# Reading a nanobody interface with chorismate mutase

The target, chorismate mutase: MFVRAVRGATTVENNDALEIIDETRNLLEEMIKKNEIKQDDVASVVFTVTKELNAAFPAVAARQIGWTDVALMCMSEIDVPGSLEKCIRVLIHINTEKKNSEIQNVYLKGAKILRPDLAAES

The starting binder, a 117-residue nanobody: QLQLVESGGGLVQAGGSLRLSCTASGSTLLMGWFRQGPGKEREFVASIFWEGGSTYYVDSVKGRFTISRDNAKNTLYLQMNSLKSEDTAVYYCAALSSAFSDEYDHWGKGTRVTVSS

The predicted pose of the binder on its target:
Amino acid sequence: MFVRAVRGATTVENNDALEIIDETRNLLEEMIKKNEIKQDDVASVVFTVTKELNAAFPAVAARQIGWTDVALMCMSEIDVPGSLEKCIRVLIHINTEKKNSEIQNVYLKGAKILRPDLAAES
Amino acid sequence: QLQLVESGGGLVQAGGSLRLSCTASGSTLLMGWFRQGPGKEREFVASIFWEGGSTYYVDSVKGRFTISRDNAKNTLYLQMNSLKSEDTAVYYCAALSSAFSDEYDHWGKGTRVTVSS
């Protein structure tokens, strides 16, 4: 059993509490599905949002899906000029037998630019 | 202060149905039902997002339980069908009260459900 991390990111159009929570939930569900994540195997989840996204804690999305015993933390992302705006990032630390090469990171909507290999699809 | 009051618990035969209610004294962002069976830890049952109505269920109740709400009455419901003995528990209503919270920060006192075989 090893500690591994799953990364995910997505974007929103507006600094709106419902949109932030809903898009974070969409991202979490995809991360869970692709990596077969079970709540009892989750050690912690870190959420970051770009500076302008402050209408809600994205961690509410994890509570929405019933993750009440998991340590969650929300943070502001480093404000690097020219970096992707309106972005929500999620890092899930899990206990697993999977190797790092077997972890499937998830990038949705405007966050696909964070994976240069995915940018060739547009 | 936000208060949550459950009702509707009782004794029911296996295979039967029961509807739980939870009245909230104010606005909430997310509401849920939790339960604690004899000798067990409290577990998540279902949640509903107050805006848009997105719902989630623990696998063991999918297809049998339905969470819903009545916004005019600030009331949360749990319709429990095809009840089994393992559904015996104290059922708690819980709320995440605002966008300024990231935890269920208000809890009811619970309502007891007993499913007899």

The site on the target includes two helical stretches, one bearing Ala17, Leu18, Ile21, Asp22, Arg25 and Glu29, the other Ala59, Val60, Arg63, Gln64 and Ile65. Loops contribute Ala55, Ala56, Phe57, Gly66 and Thr68, and a strand adds Cys74.

All structures and binding outcomes here are computed, and none comes from an assay. Residues are numbered sequentially along each chain, without an antibody numbering scheme. Mutations are always in the binder, and each step is compared with the baseline, the best design so far.

## 1. Ser101 to Met

Ser101 only grazes target Phe57 and Val60. What happens when it becomes a longer, hydrophobic methionine?

The mutation is predicted to be harmless but no improvement, so the baseline stays. Met101 grazes the same pair, and its extra length apparently finds little to hold.

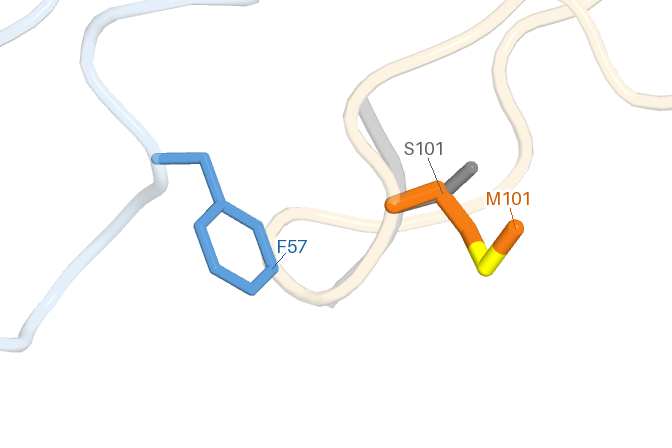
Ser101 to Met beside target Phe57, with the old side chain gray, the new one orange and the target residue blue. Throughout, dashed lines are the polar contacts of just the one model drawn; the description keeps to bonds found in a majority of the models.

## 2. Ser101 to Phe

How does an aromatic ring fare in place of the same serine, at the edge of target Phe57 and Val60?

The modelled interaction is about the same, and serine remains. Phe101 makes only glancing contact too, which suggests a tolerant position that contributes little.

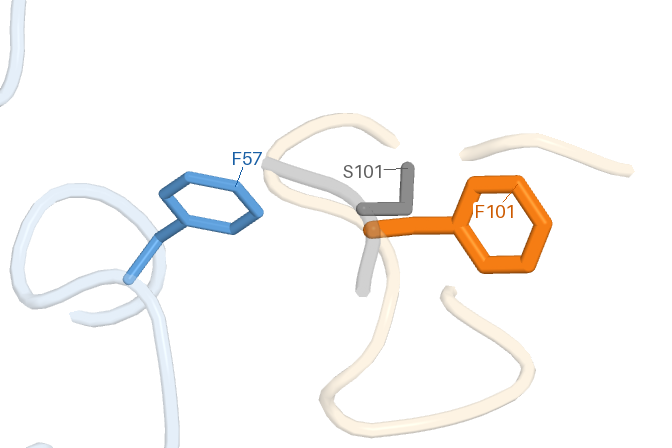
Ser101 to Phe, shown with target Phe57.

## 3. Ser47 to Leu

Ser47 forms a hydrogen bond to the backbone of target Gln64. What does leucine do here?

It is predicted to be very harmful and is dropped. The variant has no reliable pose from which to read contacts. Leucine lacks the hydroxyl and needs more room, so a lost bond and crowding are both plausible causes.

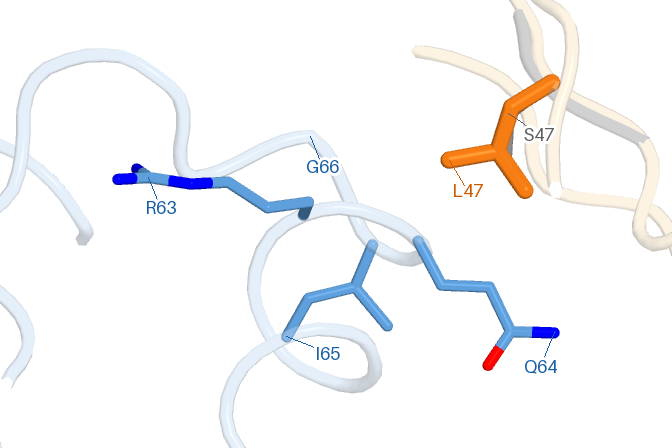
Ser47 to Leu, laid onto the baseline pose, with target Arg63, Gln64, Ile65 and Gly66.

## 4. Leu30 to Gly, Phe100 to Leu

Leu30 rests against target Arg63 and Gln64, while Phe100 brushes target Phe57. What follows from shrinking both?

The modelled interaction gets weaker, and the baseline holds. Gly30 has no lasting contact and Leu100 still brushes Phe57, while binder Phe49 picks up target Gln64. Lost packing at position 30 is the likelier cause, though the mutations are not tested separately.

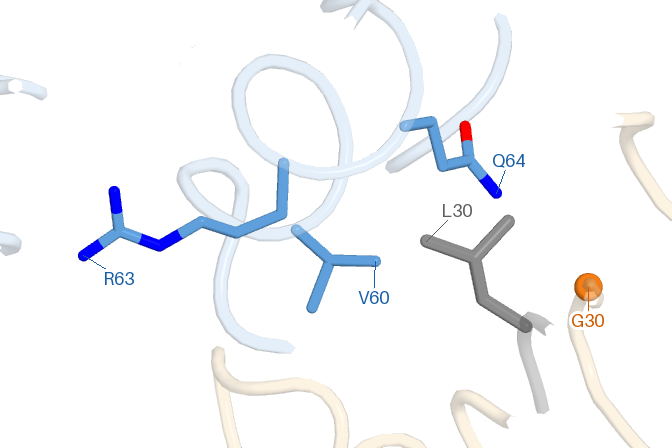
Leu30 to Gly, with target Val60, Arg63 and Gln64.

## 5. Glu103 to Asp

Glu103 makes marginal contact with target Arg63. Does it matter if its negative charge sits on a shorter side chain?

The mutation is predicted to be harmless, with no gain to carry forward. Asp103 lies against Arg63 and forms a salt bridge, so the contacts suggest more than the outcome delivers. The cost of taking charges out of water may offset the pairing.

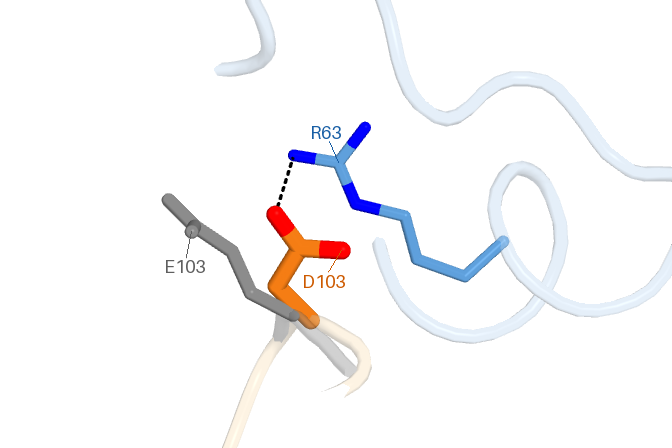
Glu103 to Asp beside target Arg63.

## 6. Glu51 to Asn, Ala99 to Ser

Glu51 skims target Leu18, and Ala99 skims target Ala55, Ala56 and Phe57. What comes of making both neutral and polar?

The modelled interaction is essentially unchanged, and neither mutation is kept. Both positions retain their light contacts. Elsewhere, binder Phe49 meets target Gln64 and binder Ser54 hydrogen-bonds to target Asp22, without evident benefit.

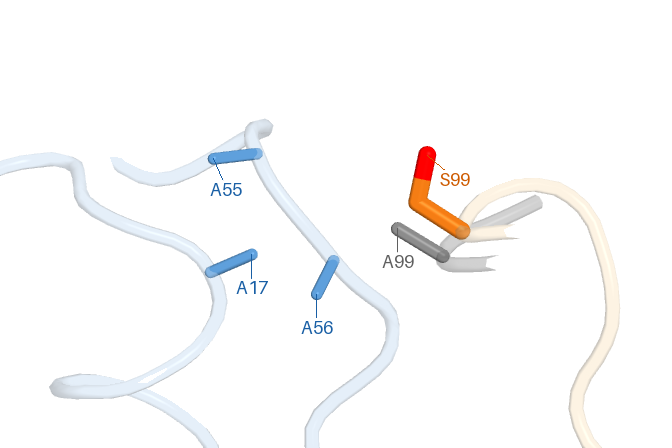
Ala99 to Ser, with target Ala17, Ala55 and Ala56.

## 7. Leu30 to Gln, Ser54 to Trp, Asp102 to Lys

Leu30 contacts target Arg63 and Gln64, and Ser54 just reaches target Arg25 and Gln64. Asp102 lies against target Phe57, its backbone hydrogen-bonded to target Arg63. How do the three mutations add up?

Together they are predicted to be harmful and are discarded. Gln30 hydrogen-bonds to Gln64 but leaves Arg63, Trp54 covers target Arg25, Gln64 and Ile65, and Lys102 keeps the old contacts. Binder Ala99 gains a backbone hydrogen bond with Phe57, while binder Phe44 loses Ile65. The lost packing, or a positive charge near Arg63, may outweigh the additions.

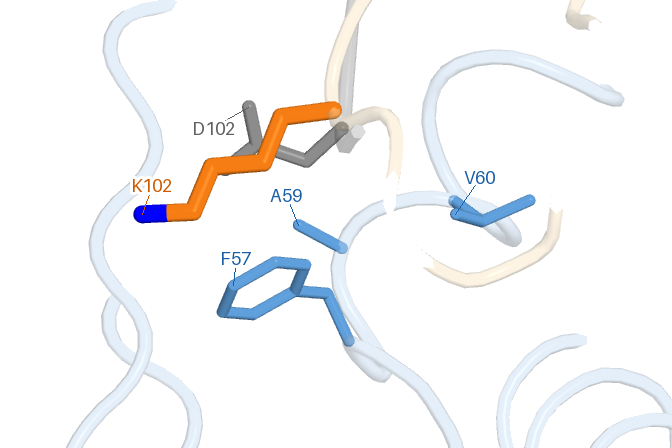
Asp102 to Lys, with target Phe57, Ala59 and Val60.

## 8. Leu96 to Ile, Ala99 to Glu, Phe100 to Leu

Leu96 presses on target Val60 and Arg63. Ala99 grazes target Ala55, Ala56 and Phe57, the last of which Phe100 also brushes. What is the effect of changing all three?

The modelled interaction gets stronger, and this variant becomes the baseline. Ile96 and Leu100 keep the same partners, Glu99 adds a faint touch on target Ala17, and binder Phe49 gains target Gln64. These small shifts do not explain the improvement, and no single mutation can take the credit.

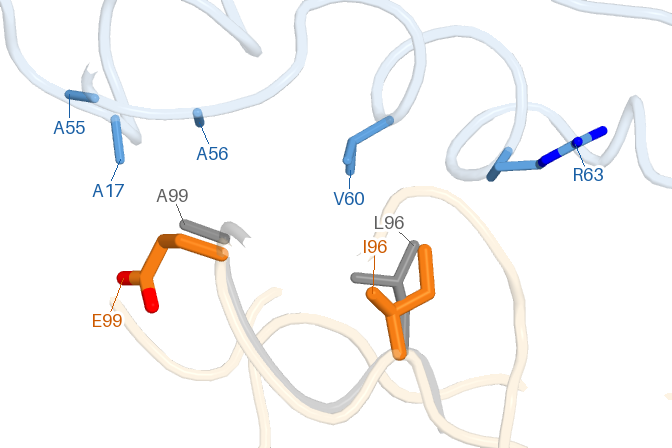
Leu96 to Ile and Ala99 to Glu, with target Ala17, Ala55, Ala56, Val60 and Arg63.

## 9. Leu30 to His, Asp102 to Trp

In this baseline, Leu30 touches target Gln64. Asp102 meets target Phe57 and Ala59 and makes its backbone hydrogen bond to target Arg63. How do two aromatic replacements fare?

They are predicted to be very harmful and are not kept. His30 shifts to target Ile21 and Val60. Trp102 adds packing against target Val60, Arg63, Leu72, Met73 and Cys74 but loses the hydrogen bond. Binder Leu29 loses Val60 and binder Ile96 loses Arg63, so the rings probably make their contacts by disturbing the existing fit.

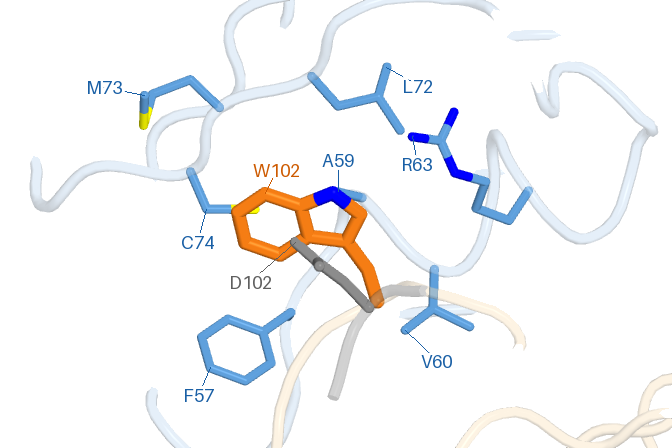
Asp102 to Trp, with target Phe57, Ala59, Val60, Arg63, Leu72, Met73 and Cys74.

## 10. Leu29 to Val, Ser47 to Asn

Leu29 sits against target Ile21 and Val60, and Ser47 bonds to the backbone of target Gln64. What if each keeps its chemical class but changes size?

The modelled interaction gets much weaker, leaving the baseline in place. Asn47 hydrogen-bonds to the backbone of target Arg63 and Gln64, but Val29 has no stable contact. Binder Phe44 also loses target Ile65, and binder Ile96 loses Val60. The extra polar contact seems a poor trade for hydrophobic packing.

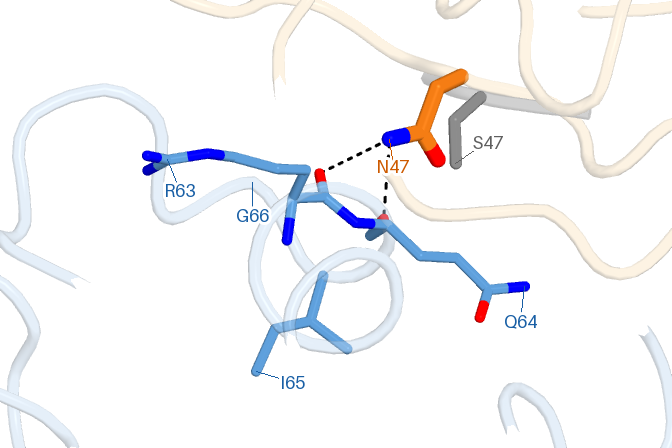
Ser47 to Asn, with target Arg63, Gln64, Ile65 and Gly66.

## 11. Ser54 to Thr, Glu103 to Tyr

Ser54 lightly touches target Asp22 and Gln64, and Glu103 now forms a salt bridge with target Arg63. What do threonine and tyrosine bring?

The pair is predicted to be very harmful and is dropped. No dependable pose emerges. Replacing the charged partner of Arg63 with a bulky neutral ring could be responsible, but threonine may contribute.

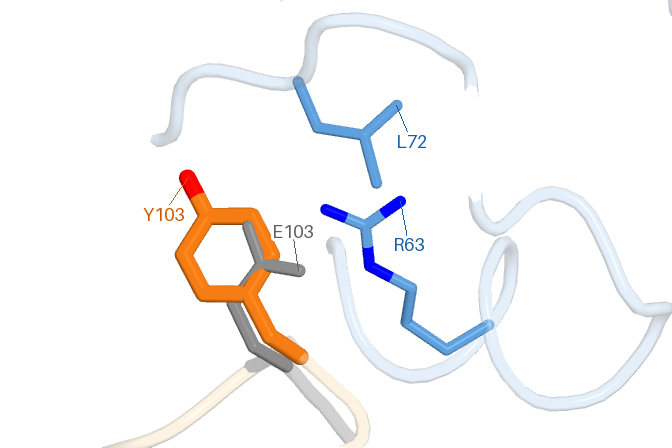
Glu103 to Tyr, laid onto the baseline pose, with target Arg63 and Leu72.

## 12. Ser47 to Tyr, Glu51 to Phe

Ser47 hydrogen-bonds to the backbone of target Gln64, while Glu51 grazes target Leu18. What happens when both become aromatic?

The modelled interaction gets far weaker, and the baseline stands. The binder cannot be placed with confidence. Tyrosine carries its hydroxyl on a much larger side chain than serine, so crowding at position 47 is a reasonable guess, although Phe51 is not ruled out.

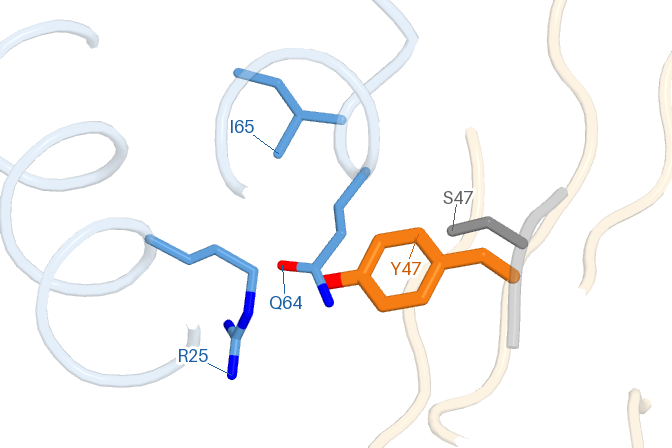
Ser47 to Tyr, with target Arg25, Gln64 and Ile65.

## 13. Phe49 to Lys, Ser54 to Thr

Phe49 lies against target Leu18, Ile21, Val60 and Gln64, and Ser54 skims target Asp22 and Gln64. How does the design respond to lysine and threonine?

They are predicted to be very harmful, and neither is retained. The pose is too uncertain to interpret. A charge probably suits this largely hydrophobic patch poorly, but Thr54 also appears in step 11 and remains a suspect.

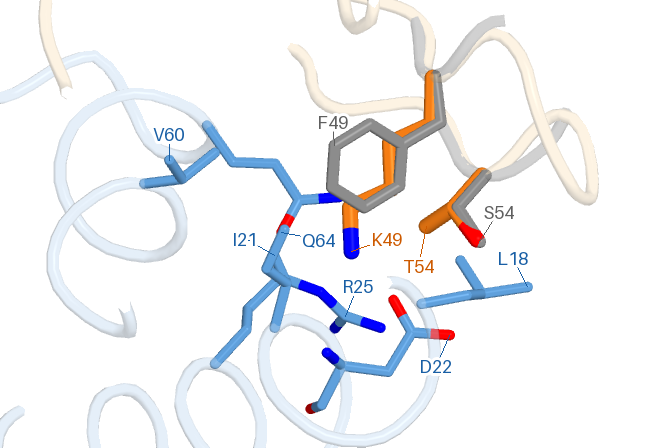
Phe49 to Lys and Ser54 to Thr, laid onto the baseline pose, with target Leu18, Ile21, Asp22, Arg25, Val60 and Gln64.

## 14. Phe49 to Ile, Tyr56 to Val

Phe49 covers that same patch, and Tyr56 rests on target Ile65. What if both rings give way to smaller, branched side chains?

The pair is predicted to be helpful and enters the baseline. Ile49 keeps only target Gln64, Val56 meets Gln64 and Ile65, and binder Glu51 settles against target Leu18. Smaller hydrophobic groups may let the surfaces fit more comfortably, though the contacts do not show which mutation helps.

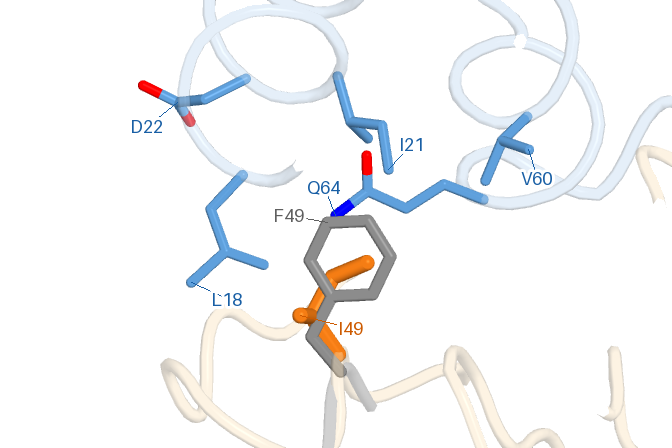
Phe49 to Ile, with target Leu18, Ile21, Asp22, Val60 and Gln64.

## 15. Ile49 to Leu

Ile49 contacts target Gln64. What does moving its branch one carbon outward do?

The modelled interaction gets stronger, and Leu49 joins the baseline. It reaches target Leu18 and Ile21 in place of Gln64. Binder Ser47 now also packs against Gln64, binder Ser54 hydrogen-bonds to target Asp22, and binder Val56 gains target Arg25. Since the two side chains are isomers, shape is the likely explanation.

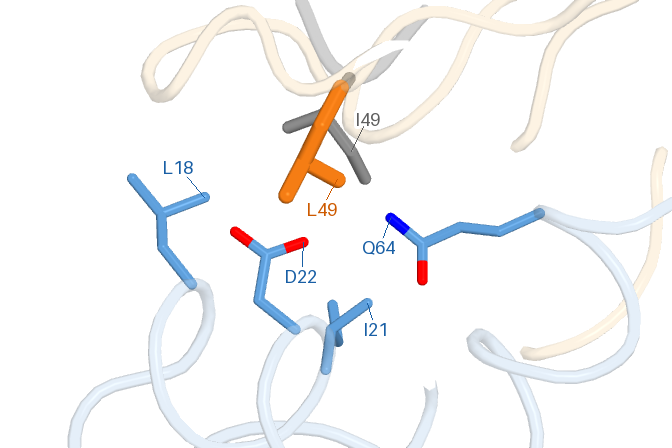
Ile49 to Leu, with target Leu18, Ile21, Asp22 and Gln64.

## 16. Ser47 to Asn, Asp102 to Met, Tyr104 to Ile

Ser47 touches target Gln64 and bonds to its backbone. Asp102 meets target Phe57 and Ala59, Tyr104 lies against target Arg63 and Thr68, and both hydrogen-bond with Arg63. What follows from replacing all three?

The combination is predicted to be very harmful and is discarded. Asn47 preserves the Gln64 contacts and Met102 adds target Leu72, but Ile104 merely brushes Thr68. Both hydrogen bonds to Arg63 disappear, as does its contact with binder Leu30. This looser hold on Arg63 is a likely cause.

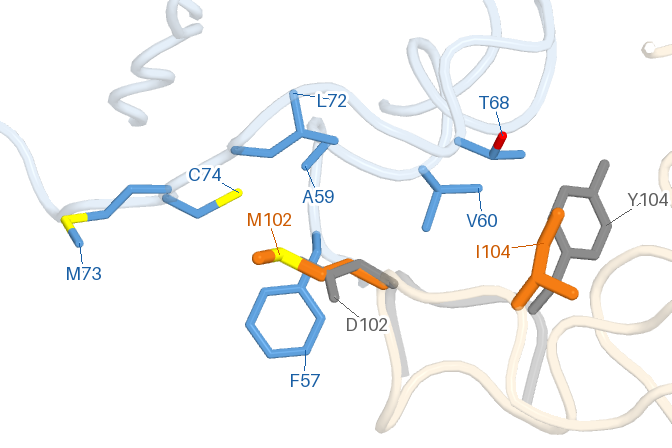
Asp102 to Met and Tyr104 to Ile, with target Phe57, Ala59, Val60, Thr68, Leu72, Met73 and Cys74.

## The best design and what the target wants

The best design is the baseline from step 15: QLQLVESGGGLVQAGGSLRLSCTASGSTLLMGWFRQGPGKEREFVASILWEGGSTVYVDSVKGRFTISRDNAKNTLYLQMNSLKSEDTAVYYCAAISSELSDEYDHWGKGTRVTVSS

It carries Phe49 to Leu, Tyr56 to Val, Leu96 to Ile, Ala99 to Glu and Phe100 to Leu. Its modelled interaction is far stronger than that of the starting binder, and its interface is predicted with confidence.

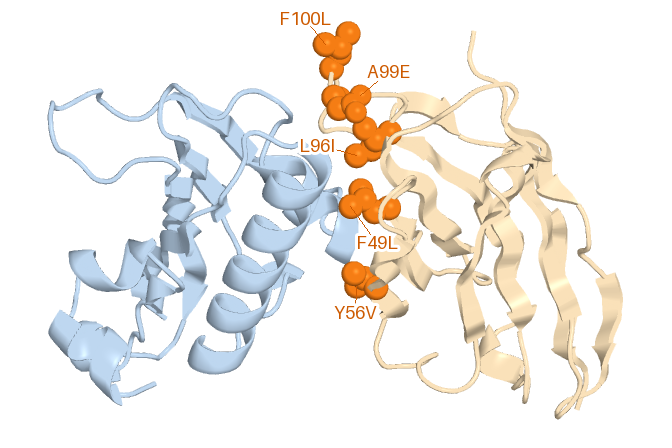
The final complex, with the target pale blue, the binder pale orange and the side chains that differ from the start as orange spheres.

The predictions favor a binder that surrounds target Arg63 and Gln64. Binder Tyr104 hydrogen-bonds to the Arg63 backbone, binder Asp102 bonds to Arg63 through its own backbone, and an acid at binder position 103 pairs with its charge. Binder position 47 favors a small serine bonded to the Gln64 backbone: every variant with a larger residue there fares much worse, although only leucine is tested alone.

Around these bonds, the predictions favor moderately sized aliphatic side chains. The clearest case is binder Leu49 on target Leu18 and Ile21. Binder Leu29, Leu30, Val56 and Ile96 extend the packing across the helices, with binder Phe34 on target Thr68 and binder Phe44 on target Ile65 and Gly66. Binder position 101 accepts serine, methionine or phenylalanine.

Combined mutations argue, less directly, against shortening binder residues 29 or 30, placing a charge at 49, or replacing the partners of target Arg63 at binder positions 102 to 104 with hydrophobic groups. Added contacts are not enough, and the predictions favor changes in shape that preserve the existing hydrogen bonds to Arg63 and Gln64.